An arginine on one helix of this HAD-IA family hydrolase from Rathayibacter meets the starting nanobody in two ways, pairing with an aspartate in CDR1 and hydrogen bonding to the backbone of CDR3. All structures and binding effects here are model predictions, and experiments might show something different.

The target sequence is: MRSPRSRRCTSASASSAGPAERAVLRLALFDLDDTLFAHARAVREGIVAHTSALGAAYSADPLDVQRRWHLLEEEHYHRYLSGELDFEGQRRARATAFAAQAGVTLTPEEASSWFREYLDHYVAAWALHDDALPVLDRLDAAGIRIGVVTNGVLDVQLAKIEGLGLADRIEHVIASGDVGVAKPDALIFAIACDRFGVAPGDALYVGDRLGTDAIGAAAAGLRGVWLDRVGGPEHGRELPPEALALDVRRVGSLDALDAQLELRRA

The nanobody starts as: EVQLVESGGGLVQPGGSLTLSCAASGFDYVPDVMAWYRQAPGKKRELVAGILSNGFAFYMDSVKGRFTISRDNAKNSVYLQMNSLRAEDTAVYYCAAKLLFDEDLGYWGQGTLVTVSS

Numbering runs sequentially along each chain, with no antibody scheme. The arginine is target R91, and its partners are binder D32 and L100. Around it, CDR3 lies against target F87, L119, Y122 and V156, while CDR2 and the framework cover the target helix bearing D155 and E162. Each round modifies the template, meaning the best design so far.

Round one makes D28W and F101I. Binder D28 forms a salt bridge with target R92, and F101 rests against target H39 and Y122. Predicted affinity decreases sharply, and the variant cannot be placed reliably. Losing either the charge pair or the ring could be responsible.

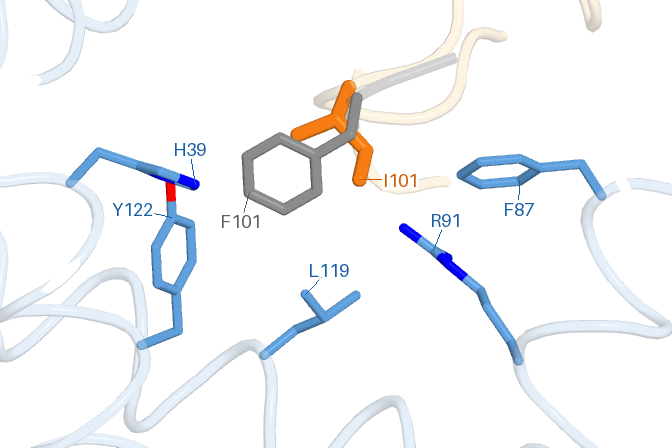
F101I is shown near target H39 and Y122, with the old side chain gray, the new one orange and target residues blue. The close-ups each come from a single predicted structure, whose polar contacts are dashed; the text goes by what most predictions agree on, which may be fewer bonds.

Round two tries D102M and E103M in CDR3, where D102 leans on target F87 and E103 grazes target N151 and V153. The pair is predicted to be harmless, but offers no gain and is not kept. M102 retains the F87 contact and M103 settles against N151, while binder L100 loses its backbone hydrogen bond to R91. Neither acid seems essential in this template.

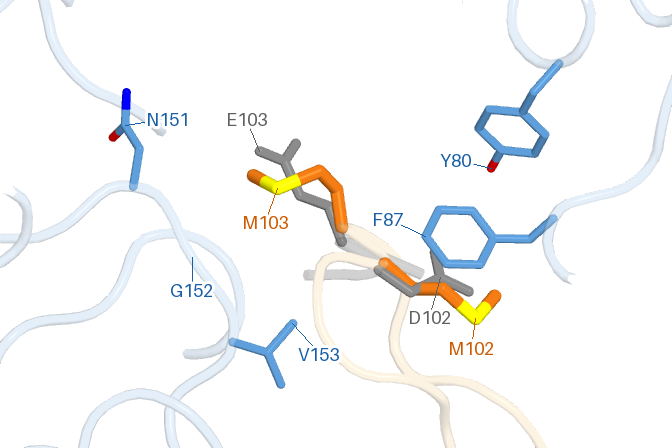
D102M and E103M are shown with target F87, N151 and V153.

Round three combines D28F, replacing the partner of target R92, with S53N, at a CDR2 serine that brushes target R116 and D120. This is expected to reduce affinity, and no dependable pose emerges. Both variants with an aromatic at 28 have fallen behind, which hints that the salt bridge matters, though neither isolates it.

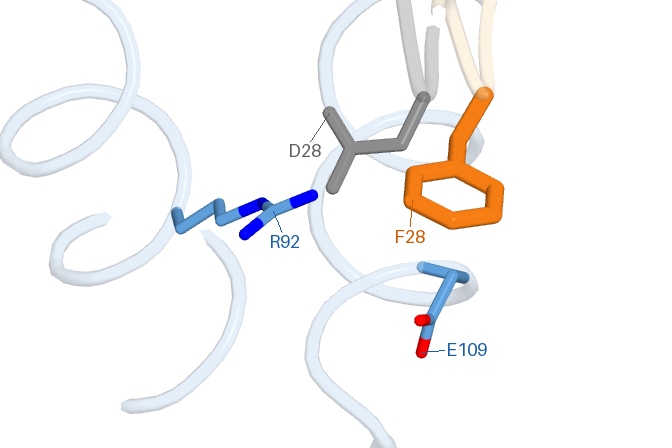
D28F is shown beside target R92 and E109.

In round four, L99N and L100F alter neighboring leucines. Binder L99 touches target F87 and R91, and the L100 side chain lies on target L119 and V156. Predicted affinity increases greatly, making this the template. N99 stays on F87, while F100 keeps the backbone bond to R91 and reaches target Y122, V123, W126 and V156. Hydrogen bonds also appear from the binder's F101 backbone to target Y77 and from D102 to target Y80. The ring probably fills this hydrophobic patch better than leucine, although N99 may help seat the loop.

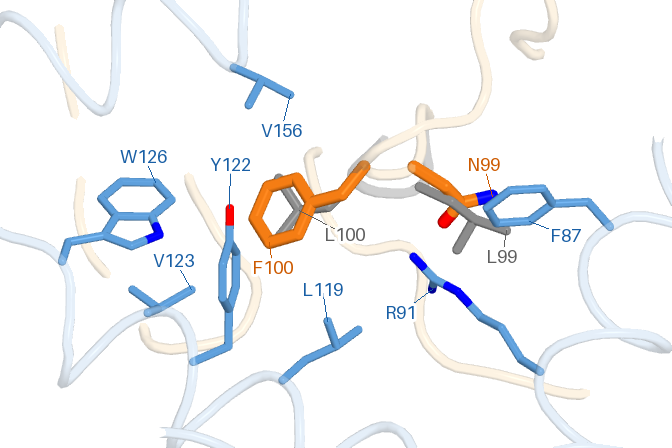
L99N and L100F are shown among target F87, R91, Y122, V123, W126 and V156.

Round five enlarges that phenylalanine with F100W and adds D102E, lengthening the acid that contacts target Y80 and F87. The result is far inferior by the score and has no trustworthy placement. An indole may be too bulky for the patch, or the extra methylene may misplace the bond to Y80.

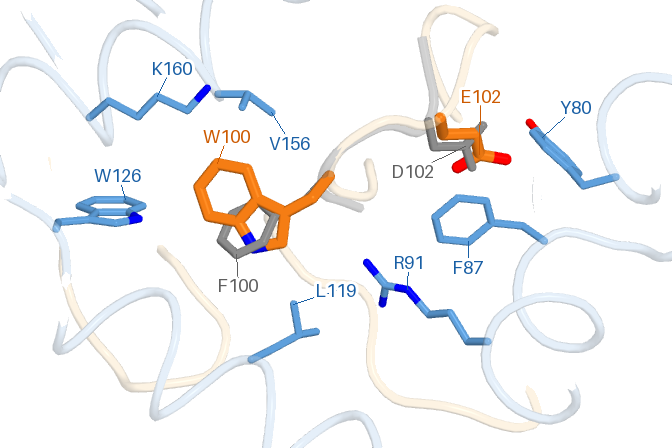
F100W and D102E are shown with target Y80, F87, W126 and V156.

Next come D32W and F101Q. Binder D32 pairs with target R91, and the F101 ring sits against target H39 and Y122. Together the changes are predicted to be very harmful. With no reliable complex to inspect, I can only infer a cost from removing the arginine's counter-charge, from putting an amide where a ring was, or from both.

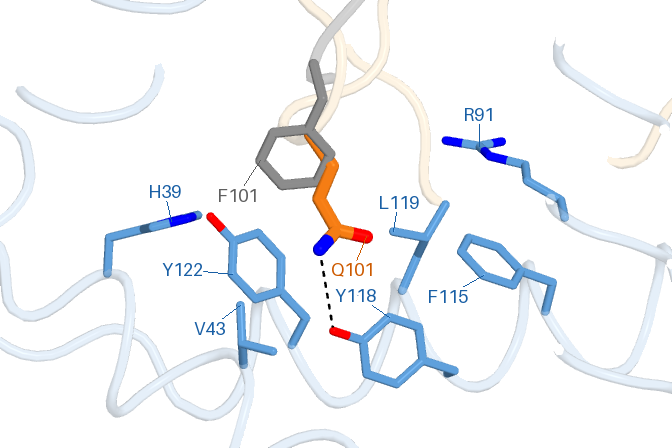
F101Q is shown amid target H39, V43, L119 and Y122.

Round seven pairs P31S with F58I. Binder P31 has no lasting contact, whereas F58 in CDR2 lies across target D155, A159 and E162. This is expected to hurt badly, and the binding geometry becomes uncertain. A branched isoleucine may cover the helix less well than a flat ring, and serine could loosen CDR1.

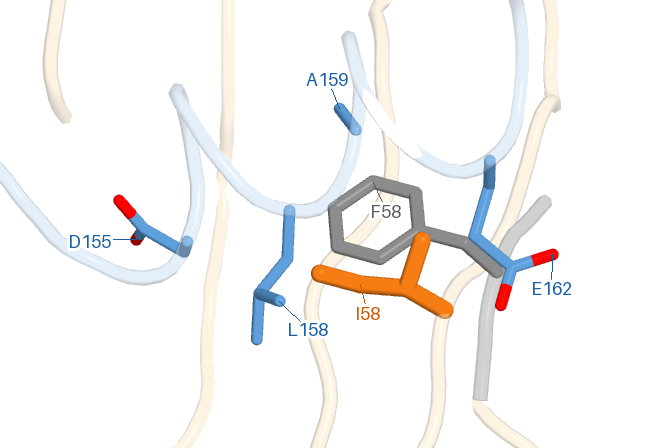
F58I is shown against target D155, L158, A159 and E162.

Round eight brings N99P, at the asparagine touching target F87, and F100R, at the ring lodged against target Y122, V123, W126 and V156. Predicted affinity decreases steeply, with no convincing pose. Arginine would plausibly bring charge into a greasy patch near target R91, and proline may distort the adjoining backbone.

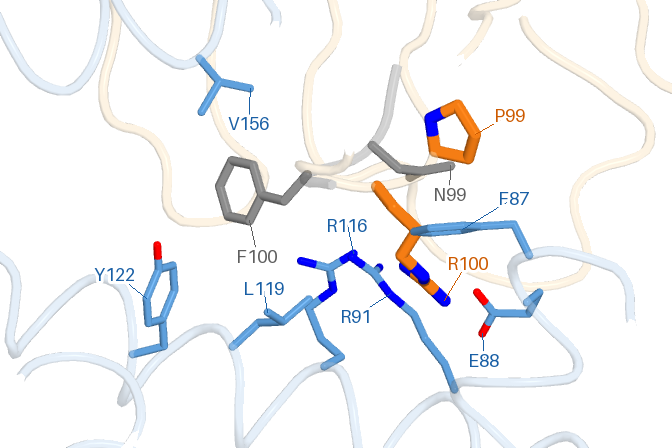
N99P and F100R are laid onto the earlier design's pose, near target F87, R91, Y122 and V156.

Round nine makes K98S, N99Y and L105P. Binder K98 forms a salt bridge with target D155, N99 touches target F87, and L105 has no stable contact in this template. The combination is expected to enhance affinity greatly, and all three changes carry forward. S98 hydrogen bonds to D155, Y99 lies along target F87, E88 and R91 with a hydrogen bond to E88, and P105 skims target V153. Binder CDR1 gains contacts too, although the salt bridge from binder K64 to target E162 goes. A smaller residue at 98 may let the surfaces close up, but tyrosine's added packing or proline's stiffness could also contribute.

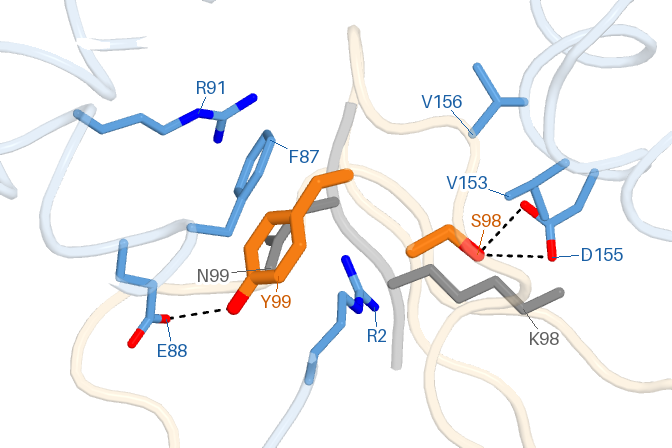
K98S and N99Y are shown with target F87, E88, R91 and D155.

In round ten, S98M, Y99N and F100D replace the serine bonded to target D155, the tyrosine along target F87 and E88, and the ring in the hydrophobic patch. By the score this is far inferior, and the nanobody finds no well-defined position. Burying a carboxylate at 100 is the likeliest cost, though the other changes may share it.

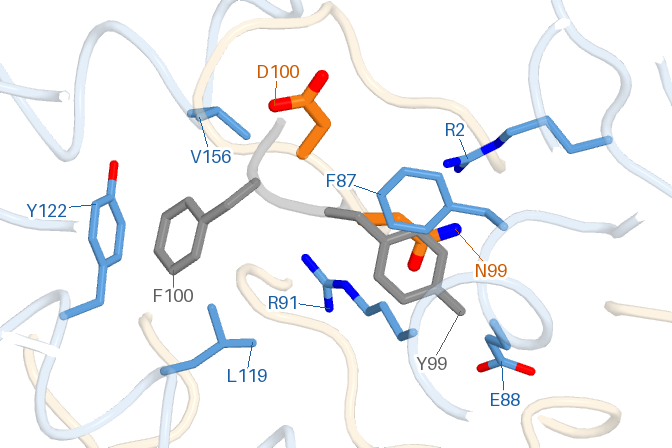
Y99N and F100D are laid onto the earlier design's pose, beside target F87, E88, Y122 and V156.

Round eleven tests P31I and Y59K. Binder P31 still lacks a steady partner, and Y59 only brushes target E162. The pair is predicted to be helpful and joins the template. I31 lightly touches target R116, K59 makes no consistent contact, and the backbone of binder V30 gains a hydrogen bond to R116, while CDR1 gives up its recent contacts with target E88 and S112. Replacing proline may let the loop shift toward R116, but the contacts explain the gain only partly.

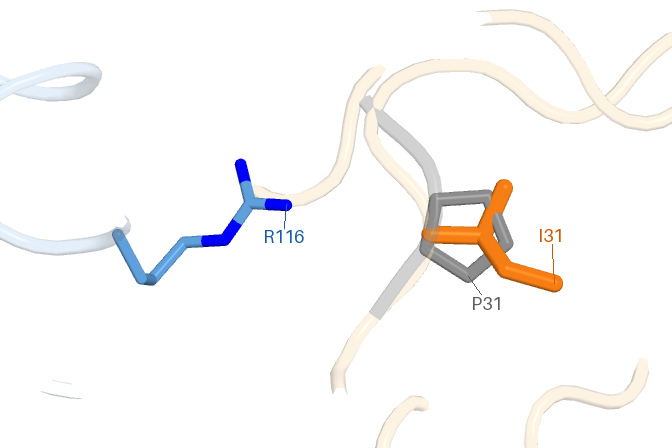
P31I is shown next to target R116.

Round twelve changes three binder aromatics through Y29R, F58Y and F101Y. Y29 rests on target E88, F58 on target L158, A159 and E162, and F101 among target H39, V43, L119 and Y122. A large decrease in predicted affinity follows, and no pose is secure. The added hydroxyls may lack room or partners, and arginine at 29 could be unwelcome near the target's own arginines.

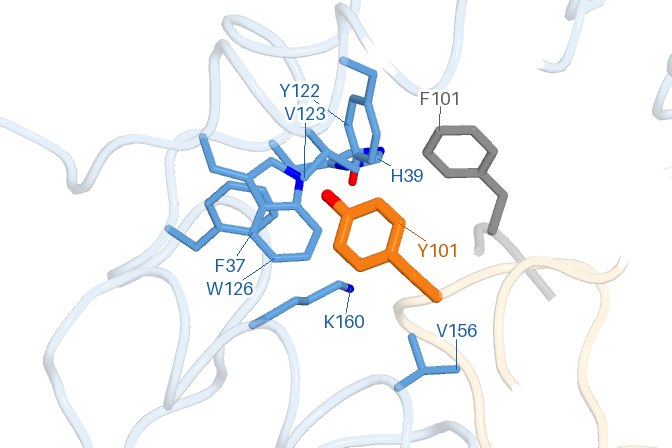
F101Y is laid onto the earlier design's pose, with target H39, Y122, V123 and W126.

Round thirteen makes L52I and G106Y at lightly engaged positions: binder L52 skirts target V123, W126 and A159, and G106 just reaches target V153. These changes are expected to hurt. I52 now presses on W126 and A159 and Y106 on V153, yet binder F101 loses target V43. Added contact at the edges may nudge CDR3 out of its best seat.

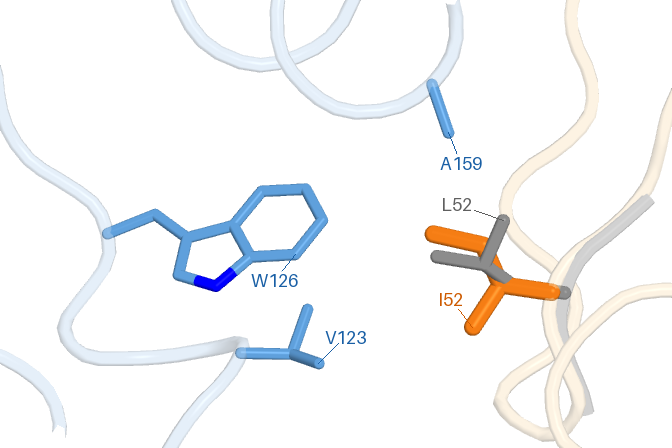
L52I is shown with target V123, W126 and A159.

In round fourteen, F56V, F100V and F101Q replace a CDR2 ring lying on target E162 and G163 and both CDR3 rings around target Y122. The variant is inferior by the score. V56 holds only E162, V100 touches target L119 and lacks the backbone bond to R91, and Q101 keeps only Y122. These smaller or more polar side chains presumably leave hydrophobic surface poorly covered.

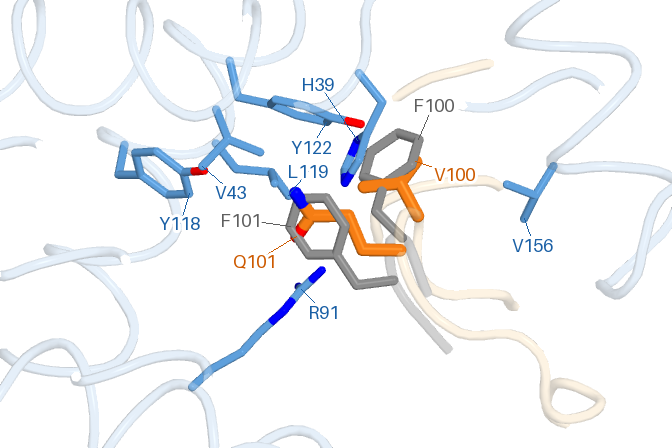
F100V and F101Q are shown among target H39, V43, R91, L119 and Y122.

Round fifteen tries S98N and Y99N. Binder S98 hydrogen bonds to target D155, and Y99 in this template rests only on target F87. Predicted affinity is essentially unchanged, so the template stays. N98 keeps the D155 bond and touches target V153, and N99 still meets F87, though binder F100 and E103 lose some packing. Tyrosine at 99 therefore looks dispensable, which suggests that round nine's gain may owe more to removing K98 or introducing P105.

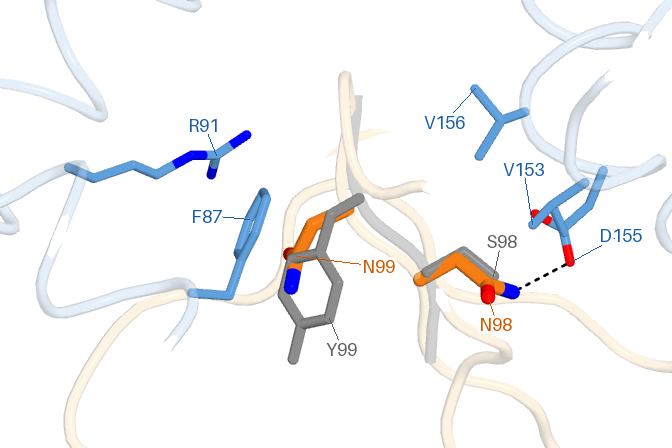
S98N and Y99N are shown with target F87, V153 and D155.

The best design is thus the one from round eleven, far superior to the start by the score. It carries P31I, Y59K, K98S, L99Y, L100F and L105P.

Its sequence is: EVQLVESGGGLVQPGGSLTLSCAASGFDYVIDVMAWYRQAPGKKRELVAGILSNGFAFKMDSVKGRFTISRDNAKNSVYLQMNSLRAEDTAVYYCAASYFFDEDPGYWGQGTLVTVSS

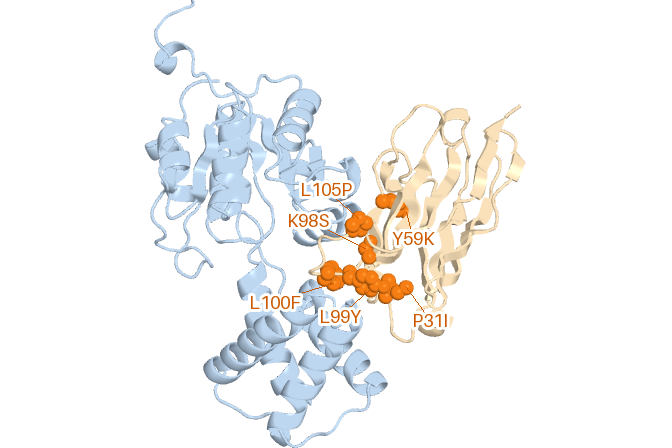
The whole final complex is shown with the target pale blue, the binder pale orange and side chains that differ from the start as orange spheres.

What the predictions favor against this target is, first, adjacent phenylalanines in CDR3. Binder F100 covers target Y122, V123, W126 and V156, F101 fits among target H39, V43, L119 and Y122, and their backbones hydrogen bond to target R91 and Y77. Beside them, the favored designs have a small neutral hydrogen-bonding residue, serine or asparagine, at 98 facing target D155, and tyrosine or asparagine at 99 against target F87. They also keep binder D102 bonded to target Y80, acids at 28 and 32 opposite target R92 and R91, a CDR1 backbone that reaches target R116, and phenylalanines at 56 and 58 along the helix around target E162.

The predictions disfavor replacing F100 with anything charged, smaller or bulkier among the residues tried, and every variant that alters F101, swaps a CDR1 acid for an aromatic or replaces F56 or F58 loses ground. Extra contact at the rim is no guarantee of a gain. Since the changes always come in groups, these preferences are inferences, firmest at binder positions 100 and 101, where several different variants agree.